A nanobody against an antibiotic biosynthesis monooxygenase

A histidine sits on a helix in the middle of this site, with a ring that can both hydrogen bond and press against nonpolar neighbours. It belongs to our target, an antibiotic biosynthesis monooxygenase from Actinomycetota. Every structure and outcome here is a computer prediction, untested by experiment.

The target: MSGRIMFATMKTQPGKRAALVEAFAQMFESAAGEDGTLAYVLVEADDDPDTLYMWEHYTDQAAMDTHMASDALAALHGALGEYLADGGAVTGTIVRSI

The starting nanobody: QVQLQESGGGLVQAGGSLRLSCAASGRTSDLPSIGWFRQAPGKEREFVAAVTWKSGSTYYADSVKGRFTISRDNAKNTVFLQMNSLKPEDTAVYYCAGFTASFGISPGGKLFYWGKGTQVTVSS

The predicted pose of the binder on its target:
């Protein structure tokens, strides 16, 4: 299994984590129809009520670029700007998996 | 890097109109959308409107639908907010903002770029 991986950390404004999770619902619906998006995983941090993680797996860079240019991701603009205090992402390639 | 510069704020009577501009420069191809947020004193920052760079789709907060119109000029890398039928509750600092699609975060890397803001004051 190969491809492009993205890990993102999203730090929300205080008390806004659940609202941001809800706002992602439309993005998940869109991502489910993206043939090149192999995994799209939103995670609530156990010990930090204002942190979310995102794990994403794409077949290649073109698939990642397609996701990043989608109208559904752009539609999150409002929720990201209102609810996100900080965040960042890193990318990589799978070297092993089961 | 993306830089966003707002202009067009000011003082206006209730019922009046203003047009805000946001000039984008730098690697603007990294922005899937550009939009406007506002923050009044003592209140949380709230979304106003956004437009997507590729498709031109527009999104509005319920509080401004029918009164505000967002548009873009891709040749000038500029986004506009036409604000009509202004109310005193529209008084705020208005910020232009964009979500970046860049990967590979440098020290201090950001998912969102913000302008410096422009004051809009609506008097009764």
């Amino acid at each position: 299994m190969s491809g492009r991986i993205m890990f993102a950390t999203m730090k929300t404004q205080p008390g806004k984590r659940a609202a941001l999770v809800e706002a992602f619902a439309q993005m998940f619906e869109s991502a489910a129809g993206e043939d090149g998006t192999l995994a799209y995983v939103l995670v609530e941090a156990d010990d930090d009520p204002d942190t979310l993680y995102m794990w994403e797996h794409y077949t290649d860079q073109a698939a990642m670029d397609t996701h990043m240019a989608s109208d559904a991701l752009a539609a999150l603009h409002g929720a990201l700007g209102e609810y996100l205090a900080d965040g960042g992402a890193v990318t990589g390639t799978i070297v092993r998996s089961i | 890097q993306v830089q966003l510069q707002e202009s067009g704020g000011g003082l206006v009577q209730a019922g009046g109109s203003l047009r805000l501009s946001c000039a984008a420069s730098g690697r603007t191809s990294d922005l899937p959308s550009i939009g406007w947020f506002r923050q009044a004193p003592g209140k949380e920052r709230e979304f106003v409107a956004a437009v997507t760079w590729k498709s031109g789709s527009t999104y509005y907060a319920d509080s401004v639908k029918g009164r505000f119109t967002i548009s873009r000029d891709n040749a000038k890398n500029t986004v506009f907010l036409q604000m009509n039928s202004l109310k005193p509750e529209d008084t705020a600092v208005y910020y232009c903002a964009g979500f970046t699609a860049s990967f590979g975060i440098s020290p201090g890397g950001k998912l969102f770029y913000w302008g410096k803001g422009t004051q809009v004051t609506v008097s009764s």

Numbering is sequential along each chain, with no antibody scheme. The histidine is the target's His77. The binder's framework, CDR1 and CDR2 meet the helical surface around it, while CDR3 also reaches neighbouring strands. All edits are in the binder, and each variant is compared with the template, the best design so far.

Q: Assuming the S33P variant were built, would it beat the template at binding the target?

A: Probably not; it is predicted to fall short. Ser33 in CDR1 hydrogen bonds to the target's His77, whereas proline only grazes it. Binder Phe112 also loses that histidine. Proline has neither a hydroxyl nor a backbone NH, which may explain the cost.

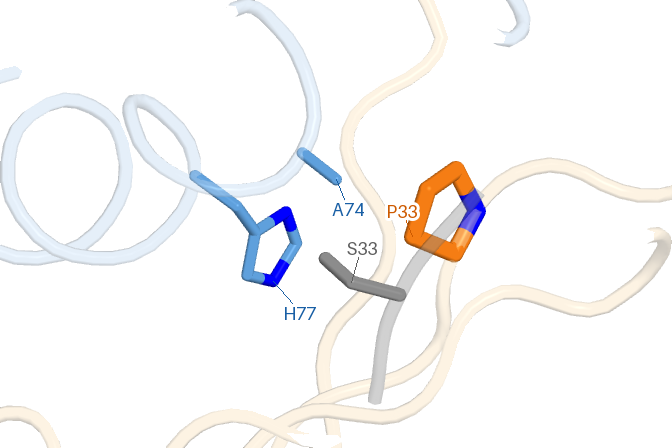
S33P beside target Ala74 and His77, with the old side chain gray, the new one orange and target residues blue. In every panel, a dashed line is a polar contact in that particular model; only those that persist from model to model count as bonds in the text.

Q: If I34M went into CDR1, would the modelled complex be more or less stable?

A: About equally stable. Either side chain only brushes target His77. Binder Ser57 and Tyr59 gain hydrogen bonds to target Asp71 without a net benefit, so we keep the starting template.

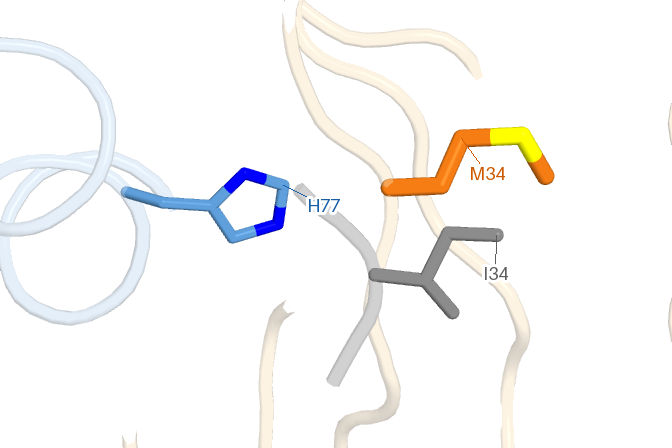
I34M with target His77.

Q: Would S33Y, A101S and F103I together be considered affinity-maturing?

A: No, predicted affinity erodes sharply. The variant cannot be placed reliably, so its contacts are unknown. It alters the serine bonded to target His77, the CDR3 alanine against target Met68, and the ring against target Met6, Met64 and Met68. Any of these could be responsible.

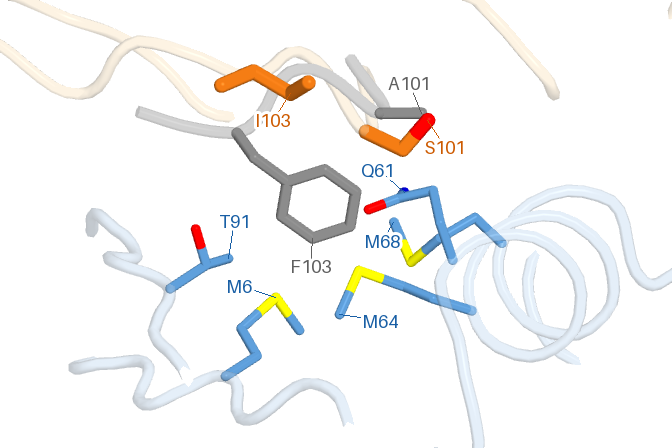
F103I and A101S laid onto the earlier pose, near target Met6, Met64 and Met68.

Q: Is the S33G, G35V, F112Y variant predicted to strengthen or weaken binding?

A: To weaken it greatly, with no dependable binding arrangement. The edits remove a hydroxyl and add bulk beside target His77, and put a polar group on the ring that meets target His77, Leu80 and Gly81. Crowding is plausible but unproven.

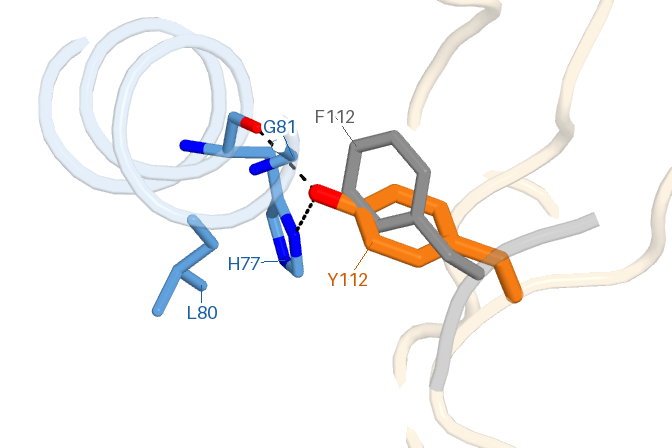
F112Y with target His77, Leu80 and Gly81.

Q: Would an F99L variant be expected to outbind the template?

A: Most likely, yes. Phe99 in CDR3 lies against target Leu73 and Leu80; leucine keeps Leu80 and trades Leu73 for His77. Binder Gly104 gains a backbone hydrogen bond with target Ala89, and Tyr59 one to the backbone of target Asp71, though some packing elsewhere is lost. The smaller side chain may let the loop resettle. This becomes the template.

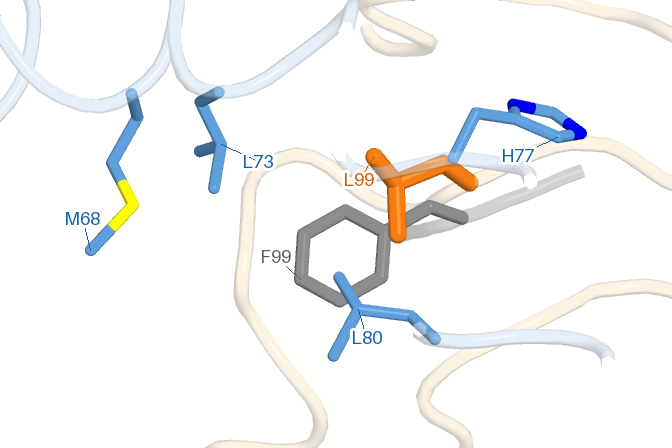
F99L with target Met68, Leu73, His77 and Leu80.

Q: With L99V, L111A and F112Y in CDR3, would the complex be more or less stable?

A: Much less stable, by prediction, and its arrangement is uncertain. The original residues cover target His77, Leu80, Gly81 and Leu84. Shortening two and adding a hydroxyl to the third probably spoils this largely nonpolar fit.

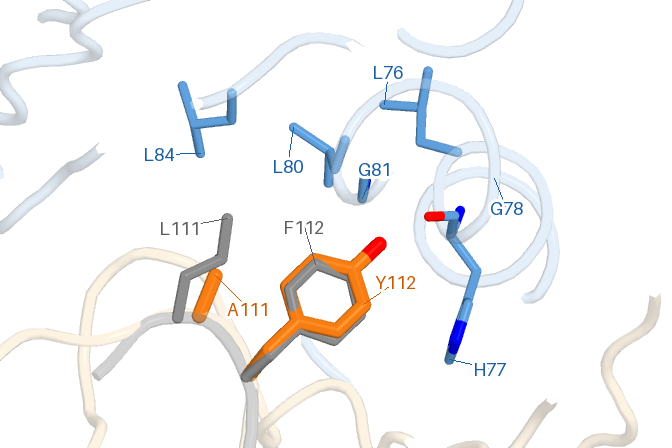
F112Y and L111A laid onto the earlier pose, near target His77, Leu80, Gly81 and Leu84.

Q: Would P32V count as an affinity-maturing edit?

A: Yes, predicted affinity rises. Pro32 in CDR1 scarcely reaches target Met68, while valine settles against target Leu73 and Ala74, a nonpolar patch that suits its methyl groups. In CDR3, Gly104's backbone bond to target Ala89 gives way to one between Leu111 and target Gly87. Val32 joins Leu99 in the template.

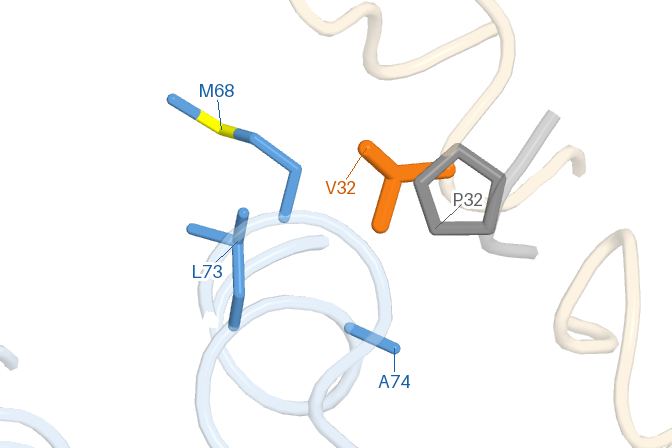
P32V with target Met68, Leu73 and Ala74.

Q: On this template, is I34M predicted to strengthen or weaken binding?

A: To weaken it greatly, leaving no trustworthy placement. Ile34 hardly meets target His77, so the contacts do not explain this. The same edit was neutral earlier, so its effect seems to depend on the surrounding sequence.

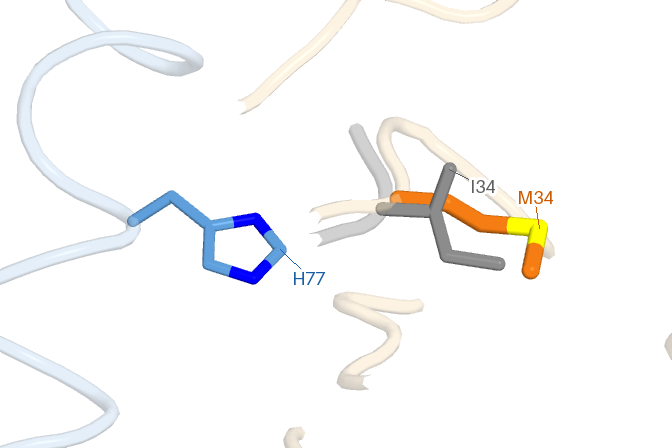
I34M beside target His77.

Q: Suppose I34M, L99F and L111F were built together. Would that beat the template?

A: Most likely, says the prediction. Phe111 gives up leucine's backbone bond to target Gly87 but still covers Gly87 and Gly88, and extends to target Met10 and Leu84. A broad ring plausibly suits the flat surface over glycines. Phe99 keeps target Leu73 and Leu80 while releasing His77, and Met34 remains peripheral. No edit earns the credit alone, and all three enter the template.

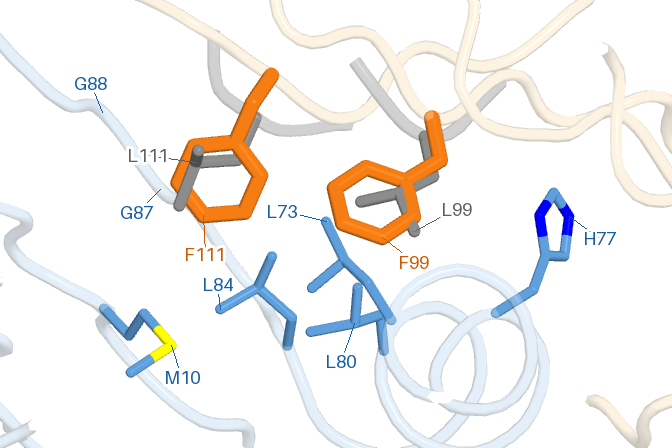
L111F and L99F with target Met10, Leu73, Leu80, Leu84, Gly87 and Gly88.

Q: If F99Y, F103L and G109N went in, would the modelled complex gain or lose stability?

A: It would lose a great deal. Tyr99 retains target Leu73 and Leu80, but Leu103 finds no lasting partner where phenylalanine met target Met6, Met68, Ala89 and Thr91. Asn109 loses glycine's backbone bond to target Ala89. CDR3 appears to loosen from the strands, despite a new salt bridge from binder Lys110 to target Asp86.

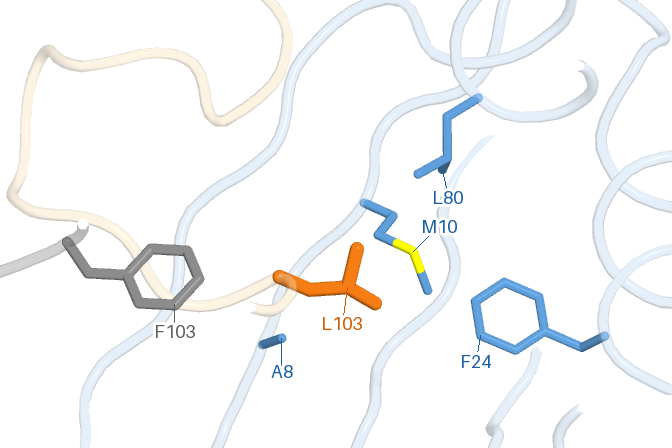
F103L, with the old binder laid onto the new pose, near target Ala8, Met10, Phe24 and Leu80.

Q: Would S33Y, A50Q and T52F mature affinity?

A: No, they are predicted to erode it severely, and no reliable complex emerges. The small CDR1 and CDR2 residues they replace sit against target Ala74 and His77, where larger side chains probably lack room.

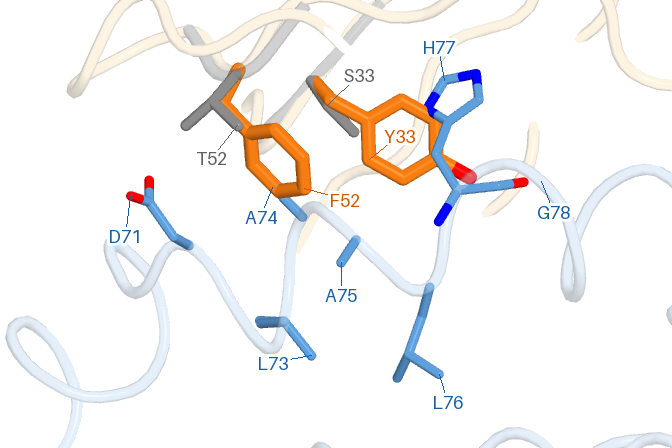
S33Y and T52F laid onto the earlier pose, along the target helix around Ala74 and His77.

Q: Is the M34V, F99L, F111L variant predicted to bind more strongly or more weakly?

A: Far more weakly. Leu99 adds target His77, and Leu111 regains the backbone bond to target Gly87 but drops Gly88. Binder Gly109 loses its bond to target Ala89. The variant differs from the previous template only by valine for isoleucine at 34, a position that just skims the target, so contacts explain the size of the loss poorly.

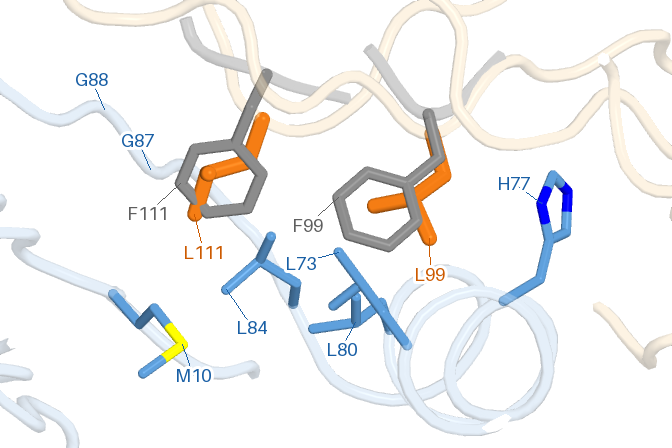
F111L and F99L with target Met10, Leu73, His77, Leu80, Leu84, Gly87 and Gly88.

Q: Would a variant with T52R, A97Y and F103I be expected to outdo the template?

A: Probably not; it would fall far short, with no convincing placement. Large side chains replace small ones near target Ala74 and His77, and the ring against target Met6 and Met68 disappears. Crowding and lost packing could both contribute.

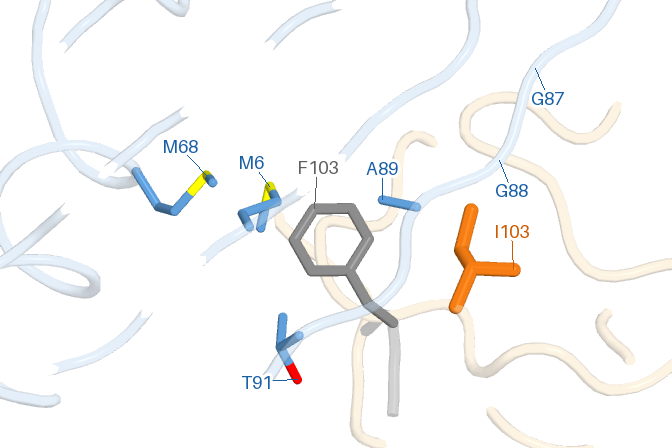
F103I with target Met6, Met68, Ala89 and Thr91.

Q: With K54S, F99L and F103L, would the complex be more or less stable?

A: Less stable, as modelled. Ser54 in CDR2 swaps lysine's packing against target Ala69 for a hydrogen bond to its backbone. Leu99 keeps phenylalanine's partners, but Leu103 no longer reaches target Met68. Binder Glu44 loses its salt bridge to target Lys16, while the Lys110 bridge reappears. The blame cannot be divided.

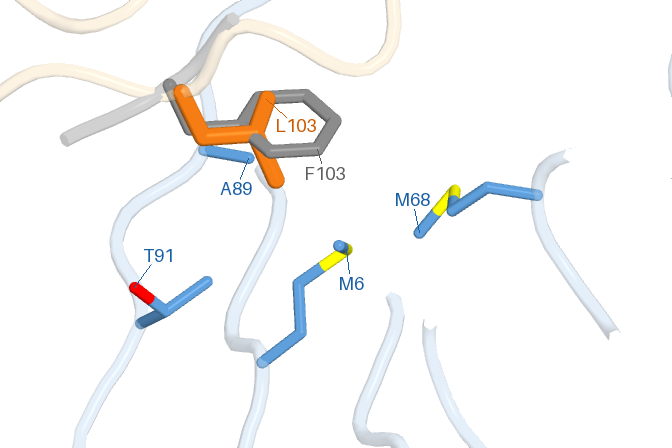
F103L with target Met6, Met68, Ala89 and Thr91.

Q: Would A101V be considered affinity-maturing?

A: No, predicted affinity drops steeply. Valine keeps alanine's contact with target Met68 and adds target Met6, and binder Lys110 again pairs with target Asp86. These gains do not explain a loss; perhaps the branched side chain strains CDR3.

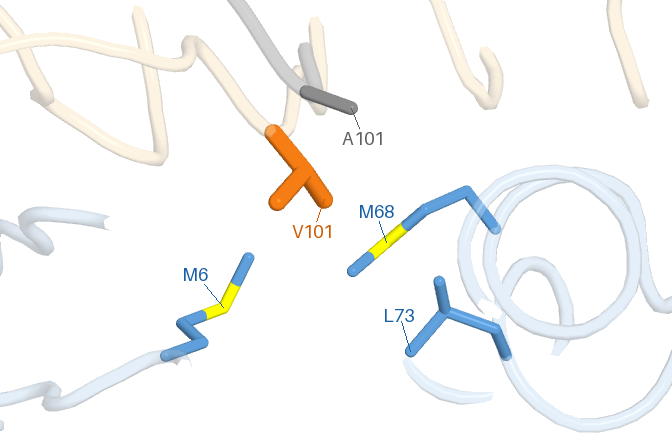
A101V with target Met6, Met68 and Leu73.

Q: Are S55A, F99L and F112Y together predicted to strengthen or weaken binding?

A: To weaken it greatly. Tyr112 adds hydrogen bonding to target His77 and reaches Leu84. However, Ala55 cannot make serine's bond to target Asp71, Leu99 loses target Leu73, and binder Val32 leaves Leu73 and Ala74. The new bonding apparently cannot offset a poorer fit along the helix.

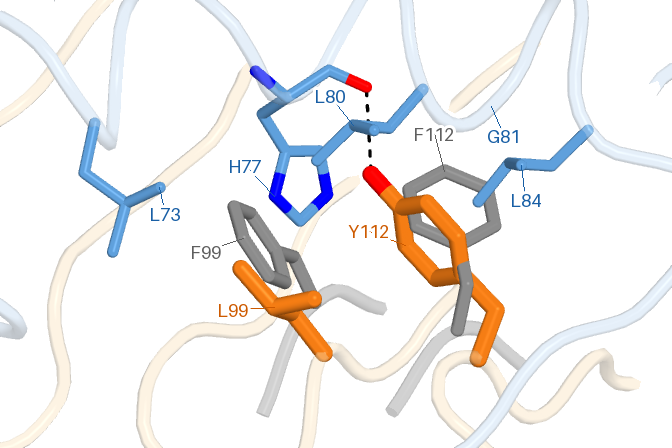
F112Y and F99L with target Leu73, His77, Leu80, Gly81 and Leu84.

The best design overall is the template formed by I34M, L99F and L111F. With position 99 restored, it differs from the start by P32V, I34M and L111F, and is predicted to bind far better.

Its sequence: QVQLQESGGGLVQAGGSLRLSCAASGRTSDLVSMGWFRQAPGKEREFVAAVTWKSGSTYYADSVKGRFTISRDNAKNTVFLQMNSLKPEDTAVYYCAGFTASFGISPGGKFFYWGKGTQVTVSS

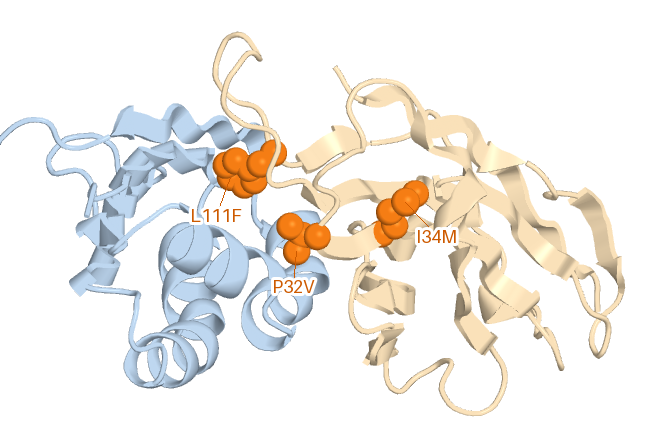
The final complex, with the target pale blue, the binder pale orange and side chains that differ from the start as orange spheres.

What does this target want? The predictions favor small binder residues around its Ala74 and His77, notably a hydrogen-bonding Ser33, with Val32 against its Leu73 and Ala74. CDR2 hydroxyls serve target Asp71, while framework Phe37 and Phe47 cover the helix near target Gly78 and Glu82, and Glu44 pairs with target Lys16.

In CDR3 they favor nonpolar side chains: phenylalanine or leucine at 99, depending on context, alanine at 101, and phenylalanine at 103, 111 and 112, covering the target's methionines, leucines and glycines. The case for those three rings rests on combined edits.

They discourage proline at 33, valine at 101 and, less directly, bulk near target Ala74 and His77, smaller residues at 103 and tyrosine at 112. Position 34 needs caution despite its slight contact, and an extra hydrogen bond or salt bridge does not by itself signal better predicted binding.